Side-chain changes in a minibinder against acyl-coenzyme A thioesterase 13

Target, acyl-coenzyme A thioesterase 13 from Caenogastropoda: MPHKAARALEIMRAFAKKRISSGRFDSAVLSKAIITGGSEGHVKCKIPVTPELLNGIGTLHGGAVATMVDSVSTWALVSVGKNVPGVSVDLSISFMKAANPGDTVVVEARVSHLGRRLAFLNVDVTSRSTGSLLAQGRHTKFVGGLGEKKNSTESSSTC

Starting minibinder, 66 residues: MSERERAQKIAEDILDELEKLGLDEEAMIDKALDIIDERVGSDDDDFYFGFQAFVRFLEALDERSQ

Predicted structure:
Amino acid sequence: MPHKAARALEIMRAFAKKRISSGRFDSAVLSKAIITGGSEGHVKCKIPVTPELLNGIGTLHGGAVATMVDSVSTWALVSVGKNVPGVSVDLSISFMKAANPGDTVVVEARVSHLGRRLAFLNVDVTSRSTGSLLAQGRHTKFVGGLGEKKNSTESSSTC
Amino acid sequence: MSERERAQKIAEDILDELEKLGLDEEAMIDKALDIIDERVGSDDDDFYFGFQAFVRFLEALDERSQ
């Protein structure tokens, strides 16, 4: 098991590095993210709450949280299956508690189900300083266009 | 040639070259992403192809180490 976890980490680190280096929208939120662990379909990282990530009342911007949920869950996804990031079809976030400036958030994402056409991803965002759950995300991505030819008679979906 | 087959060919060529240098596995992995970016480009149009080549590189490395 450690060998597969090490390879999954290499894959996720490479993907994250290439995405962040491209300097697009998500890199402003994720440029200081550090992947601290993971295995196939699972990643954990920490992200400091820096001043540019704050909203008008001085707490972590909800849009930054949404970007963390979107990107970090995609990192978990690329470690499994055909290693493709897919296309978002749903992104849902419940905000439970504010994150304060100076904190670090721990973002943990998992592939909860990988079907033939859809991937279902879950994300927890917690405070490193208190351990409190700050937000939960669900992310559904379409992956079927990339695998449809091979699976003409089979589905990888479960219940 | 499909994109996956192109990615695999590039990955195997890079692995052949790195093995000729006598590098250990960790050193080869550390260099591979940079070499891929150098050969296939690292802009938006090349991003996913380069990533796929890196995944194929890791697969080839595992196959040869068995």

The target site was largely helical, with nonpolar I11, A14, F15 and V78 bordered by charged R7, E10, K18 and R19 and by loop residues R24 and N83. The binder's third helix laid F47, F51, F54, V55 and L58 along this surface, supported by I29 and L33 from the second. Salt bridges joined binder E25 and D62 to target R7, D37 to target K18, and D44 to target R24.

All structures and binding outcomes here were computed, not measured. Each variant was built from, and compared with, the best design so far, called the reference.

1. The predicted grip of the L58W variant loosened greatly. Leucine in the third helix had rested against target R7 and I11, whereas the variant had no reliable bound arrangement. The indole ring was probably too bulky for that space.

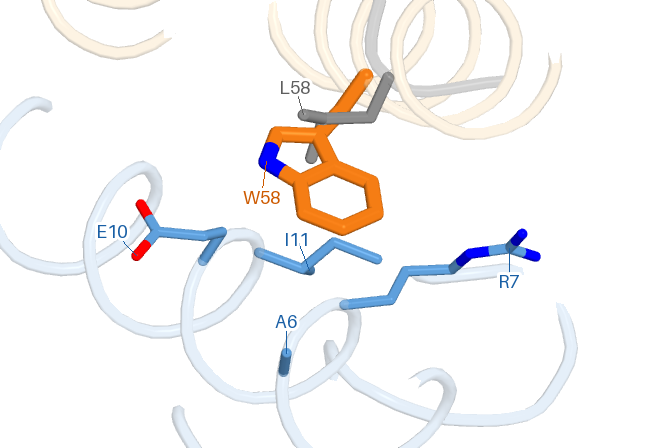
L58W near target R7, E10 and I11, with the old side chain in gray, the new in orange and target residues in blue. Here and below, any dashes link polar atoms that lie close in one sampled model; the text follows the consensus of the predictions, so the two can differ.

2. Predicted binding under D44N/Y48L/F54Y/L58Y was impaired. In the binder's loop, N44 reduced the salt bridge with target R24 to a hydrogen bond, while L48 still met target P85. Both new tyrosines reached target E10, but Y58 left target I11, and E25 lost its bridge to target R7. The lost charge pairs and nonpolar contact may have outweighed the gains.

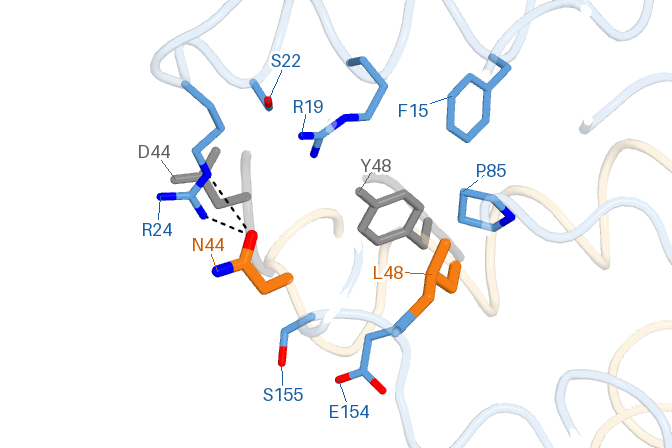
Y48L and D44N with target F15, R19, R24 and P85.

3. When F49L was introduced into the reference, modelled binding improved. Neither side chain at this third-helix position made lasting contact with the target, suggesting an indirect effect. Binder R56 gained a hydrogen bond to target N83, although packing of F51 on target K18 and of D62 on target R7 lapsed. F49L was carried forward.

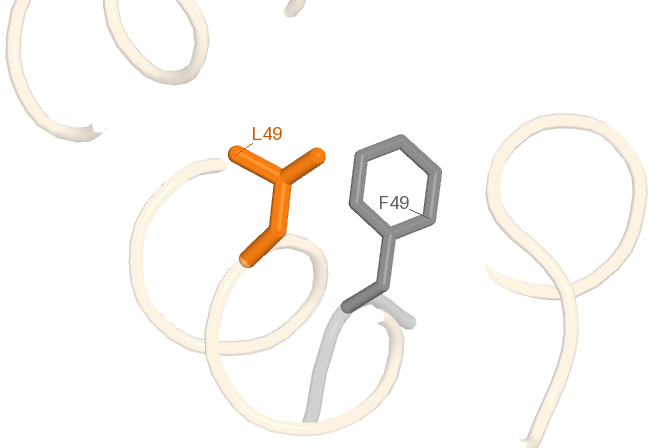
F49L, with no target residue near enough to be drawn.

4. With F47A/Y48M/D62R, the computed association deteriorated sharply, and the binder could not be placed with confidence. F47 had lain against target F15, K18 and R19, while Y48 only grazed target P85. Removing the F47 ring and putting a positive charge where D62 had paired with target R7 were both plausible causes.

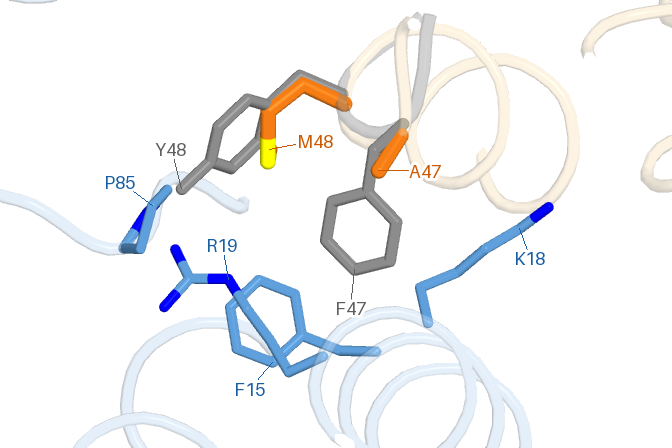
Y48M and F47A with target F15, K18, R19 and P85.

5. Relative to the reference, E25Q/F47A/Y48D/F54L made a much poorer predicted binder, again without a dependable pose. It removed a charge that had paired with target R7, the F47 ring, and the F54 ring that had covered target A14. The recurrence of F47A was suggestive but did not isolate its effect.

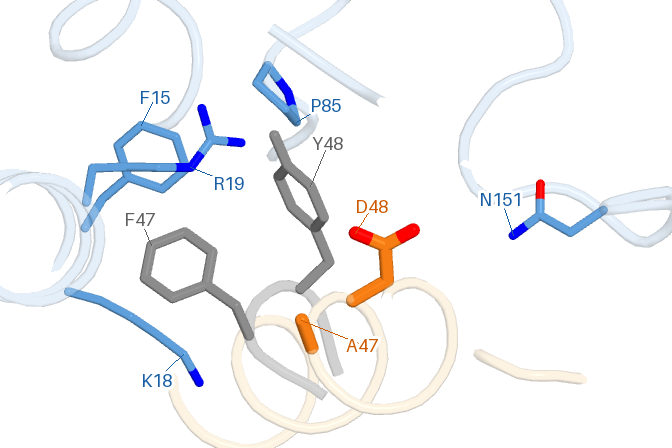
Y48D and F47A with target F15, K18, R19 and P85.

6. For R4E/D24S/D44E/Y48Q, predicted binding stayed about level. E4 gave up a salt bridge with target E148, the longer E44 paired with target R19 instead of R24, and Q48 hydrogen-bonded to the backbone of target N83. Binder position 24 remained out of contact. Gains and losses may have cancelled, and the reference stood.

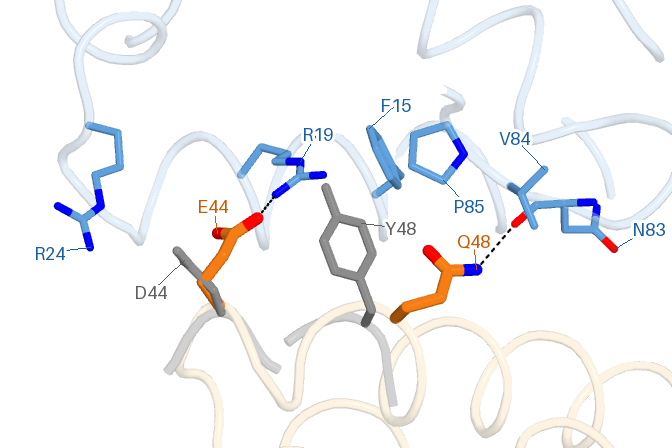
Y48Q and D44E with target R19, R24, N83 and P85.

7. The modelled grip of the I14V/D46N/Y48S/Q52M variant tightened. S48 lost a marginal contact with target P85, and M52 exchanged a hydrogen bond to the target N83 backbone for a light touch on K82 and N83. Binder positions 14 and 46 had no lasting contacts. The binder shifted: D34 paired with target K17, F51 regained target K18, and R56 released target N83. The new seating may explain the gain, and all four changes were kept.

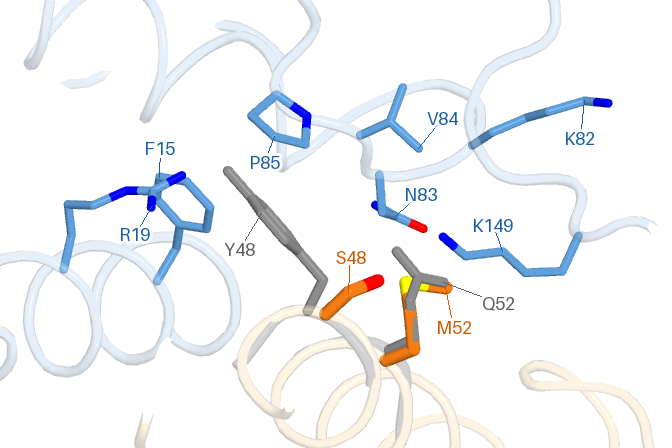
Y48S and Q52M with target K82, N83 and P85.

8. Computed binding under E3R/L33I/F54Y was severely impaired. R3, in the first helix, lost a contact with target K149, while I33 still met target A14 and K18. Y54 kept target A14 but not E10, which F54 had by now also reached, and F51 lost target N83. A β-branched side chain or an added hydroxyl may have disturbed the central packing.

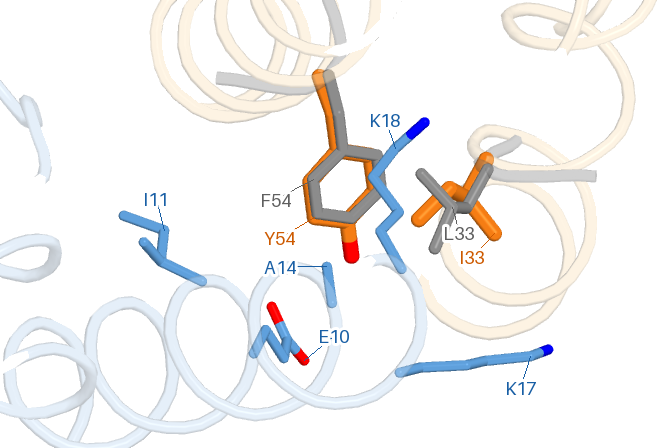
L33I and F54Y with target E10, A14 and K18.

9. When R4E/E26R/E59Q was introduced, predicted binding improved. Second-helix E26 had lacked a steady partner, whereas R26 formed a salt bridge with target E10. Binder positions 4 and 59 made no lasting contact before or after. Replacing a like charge with an opposite one was the likeliest explanation, though it was not tested alone. This variant became the reference.

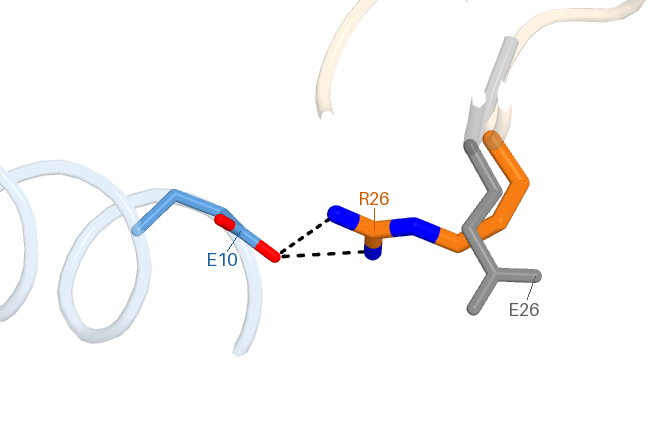
E26R with target E10.

10. With R26Q/K31R/S42A, the modelled association seemed to hold. Q26 replaced the salt bridge to target E10 with a hydrogen bond, and the other two positions stayed off the interface. A neutral donor apparently served about as well as arginine, but the changes were not kept.

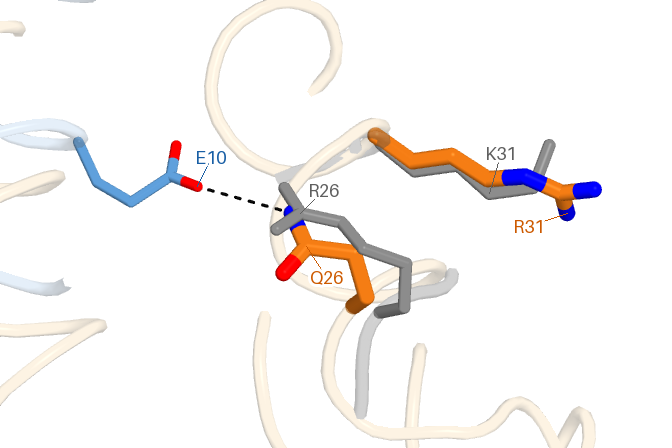
R26Q and K31R with target E10.

11. Relative to the reference, D45A gave a roughly equivalent predicted binder and was not adopted. Neither residue at this loop position engaged the target steadily, so the carboxylate appeared dispensable.

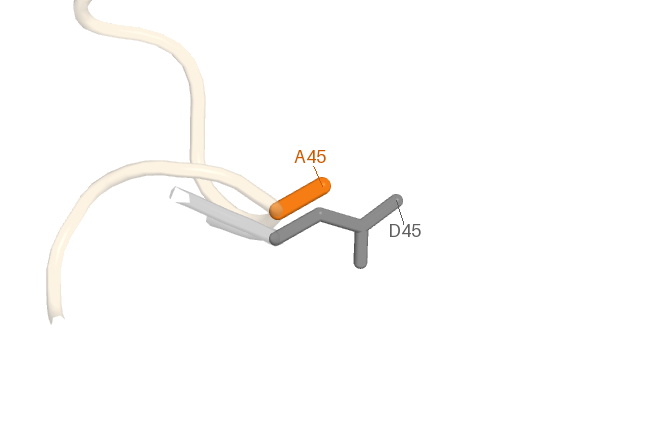
D45A, with no target residue close enough to show.

12. For L33M/D34L/V55I, predicted binding went down steeply. Uncharged L34 could not maintain the salt bridge with target K17. M33 still touched target A14 and K18, and I55 still touched target I11 and N83, but F51 lost its contact with that asparagine. The missing charge, the altered side-chain shapes, or both may have been responsible.

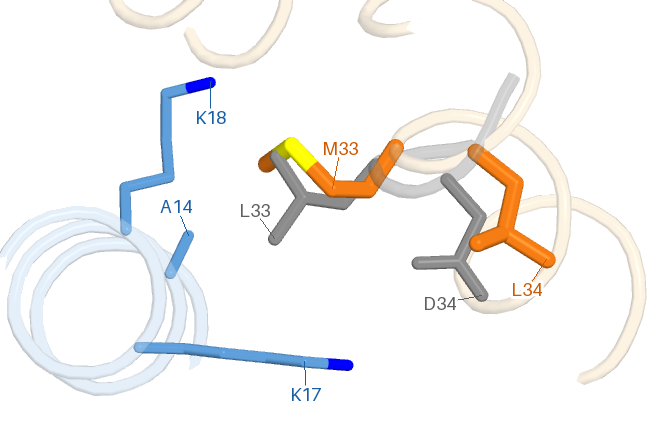
L33M and D34L with target A14, K17 and K18.

13. The computed grip of the F47A variant loosened. Phenylalanine had spanned target F15, K18 and R19, but alanine reached only K18, and binder D44 lost its bridge to target R24. This single change showed that the ring mattered, probably by covering the target's aromatic ring and the aliphatic stems of its basic residues.

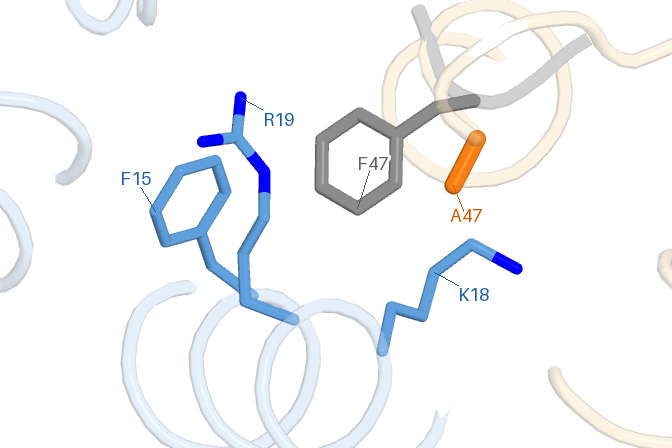
F47A with target F15, K18 and R19.

14. Modelled binding under D34E/A53S/F54Y was impaired. E34 kept its charge yet lost target K17, suggesting that side-chain length mattered for that pair. Y54 touched target A14 but no longer E10, and position 53 stayed out of contact. F54Y had again accompanied a decline, though always alongside other changes.

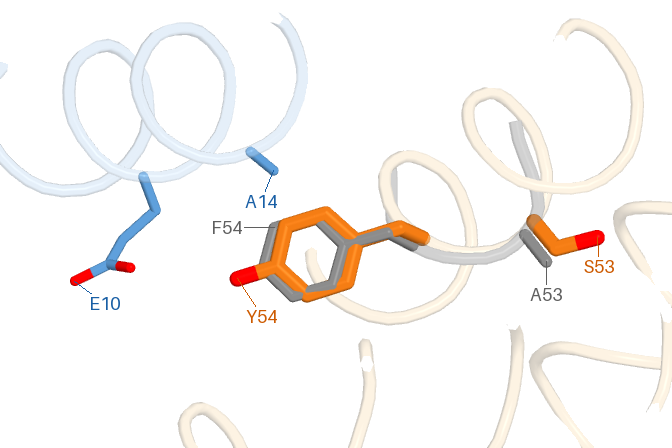
F54Y and A53S with target E10 and A14.

15. When R6Y/F51R/F54R/D62N was introduced, predicted binding declined drastically and no trustworthy pose remained. F51 had nestled among target I11, F15, K18, V78 and N83, and F54 against target E10 and A14. Arginines there would probably bury positive charge on a nonpolar patch with a mostly basic rim. N62 also removed a charge paired with target R7, while binder R6 had held no steady contact.

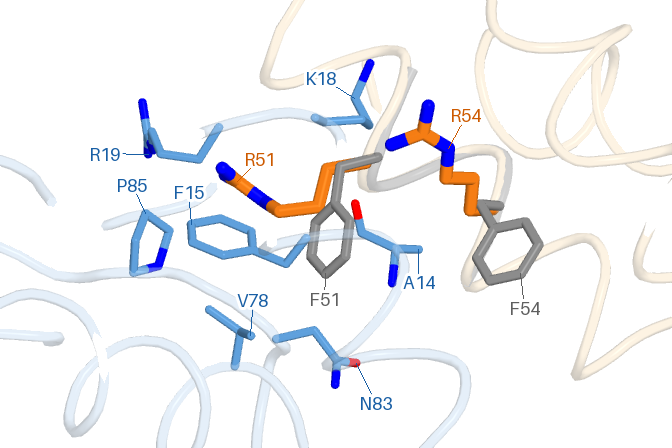
F51R and F54R, laid onto the earlier design's pose, with target A14, F15, K18, V78 and N83.

16. With E25F/D44H/V55L, the computed association deteriorated greatly. Salt bridges to target R7 and R24 gave way to simple packing, of F25 on target E10 and H44 on target R24. L55 retained target I11 and N83, but the binder moved, bringing R26 near the like charge of target R13. Binder L33 lost target K18, F51 lost target N83, and L58 traded packing on target R7 for a backbone hydrogen bond. The two acids may have helped hold the helices in register.

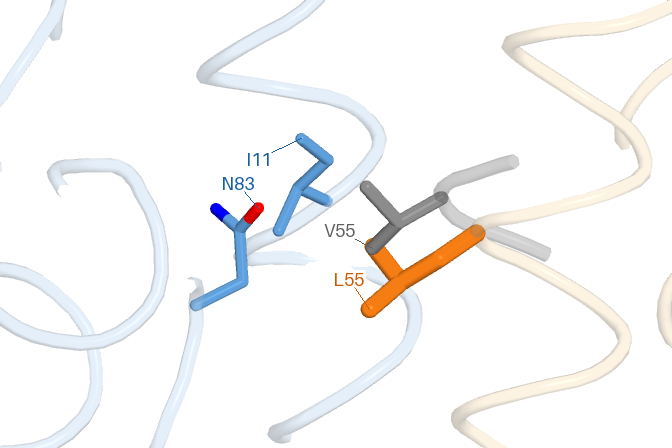
V55L with target I11 and N83.

17. Relative to the reference, D24S/R26Q/M28Q made an approximately equivalent predicted binder and was not kept. Q26 again hydrogen-bonded to target E10 in place of the salt bridge, supporting the idea that a neutral donor sufficed. Binder positions 24 and 28 had no lasting target contact.

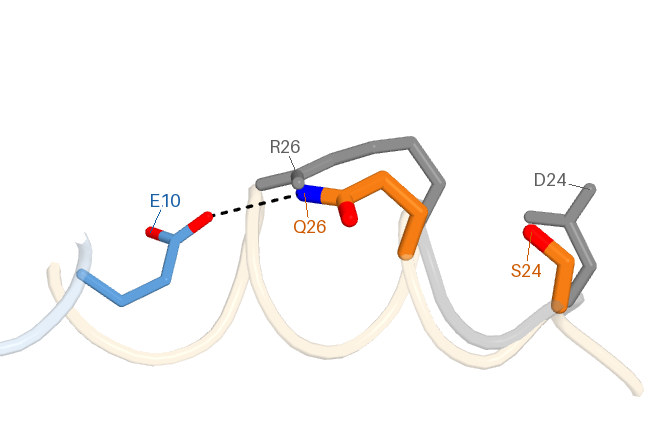
R26Q and D24S with target E10.

The best design was variant 9, which carried R4E/I14V/E26R/D46N/Y48S/F49L/Q52M/E59Q and was predicted to bind far better than the start, with a confidently modelled interface.

Its sequence: MSEEERAQKIAEDVLDELEKLGLDERAMIDKALDIIDERVGSDDDNFSLGFMAFVRFLQALDERSQ

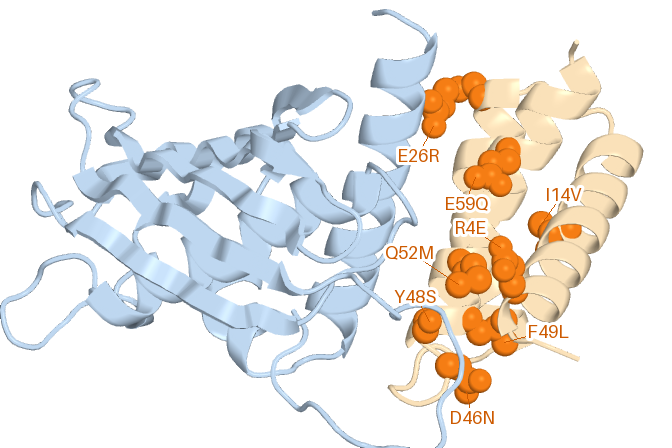
The final complex, with the target in pale blue, the binder in pale orange and side chains that differ from the start as orange spheres.

The predictions favored a nonpolar binder face over target I11, A14 and F15: phenylalanines at 47, 51 and 54, with aliphatic I29, L33, V55 and L58. Single changes supported keeping the ring at 47 and avoiding tryptophan at 58, and also favored leucine over phenylalanine at 49, outside the interface.

Around that face, they favored complementary charges: binder E25 and D62 for target R7, D34 for target K17, D37 for target K18, an acid at 44 for target R24 or R19, and arginine or glutamine at 26 for target E10. Combined changes argued, less directly, against removing the acids at 25, 34, 44 and 62, lengthening D34, charging the central face, placing tyrosine at 54, or reshaping L33 and V55.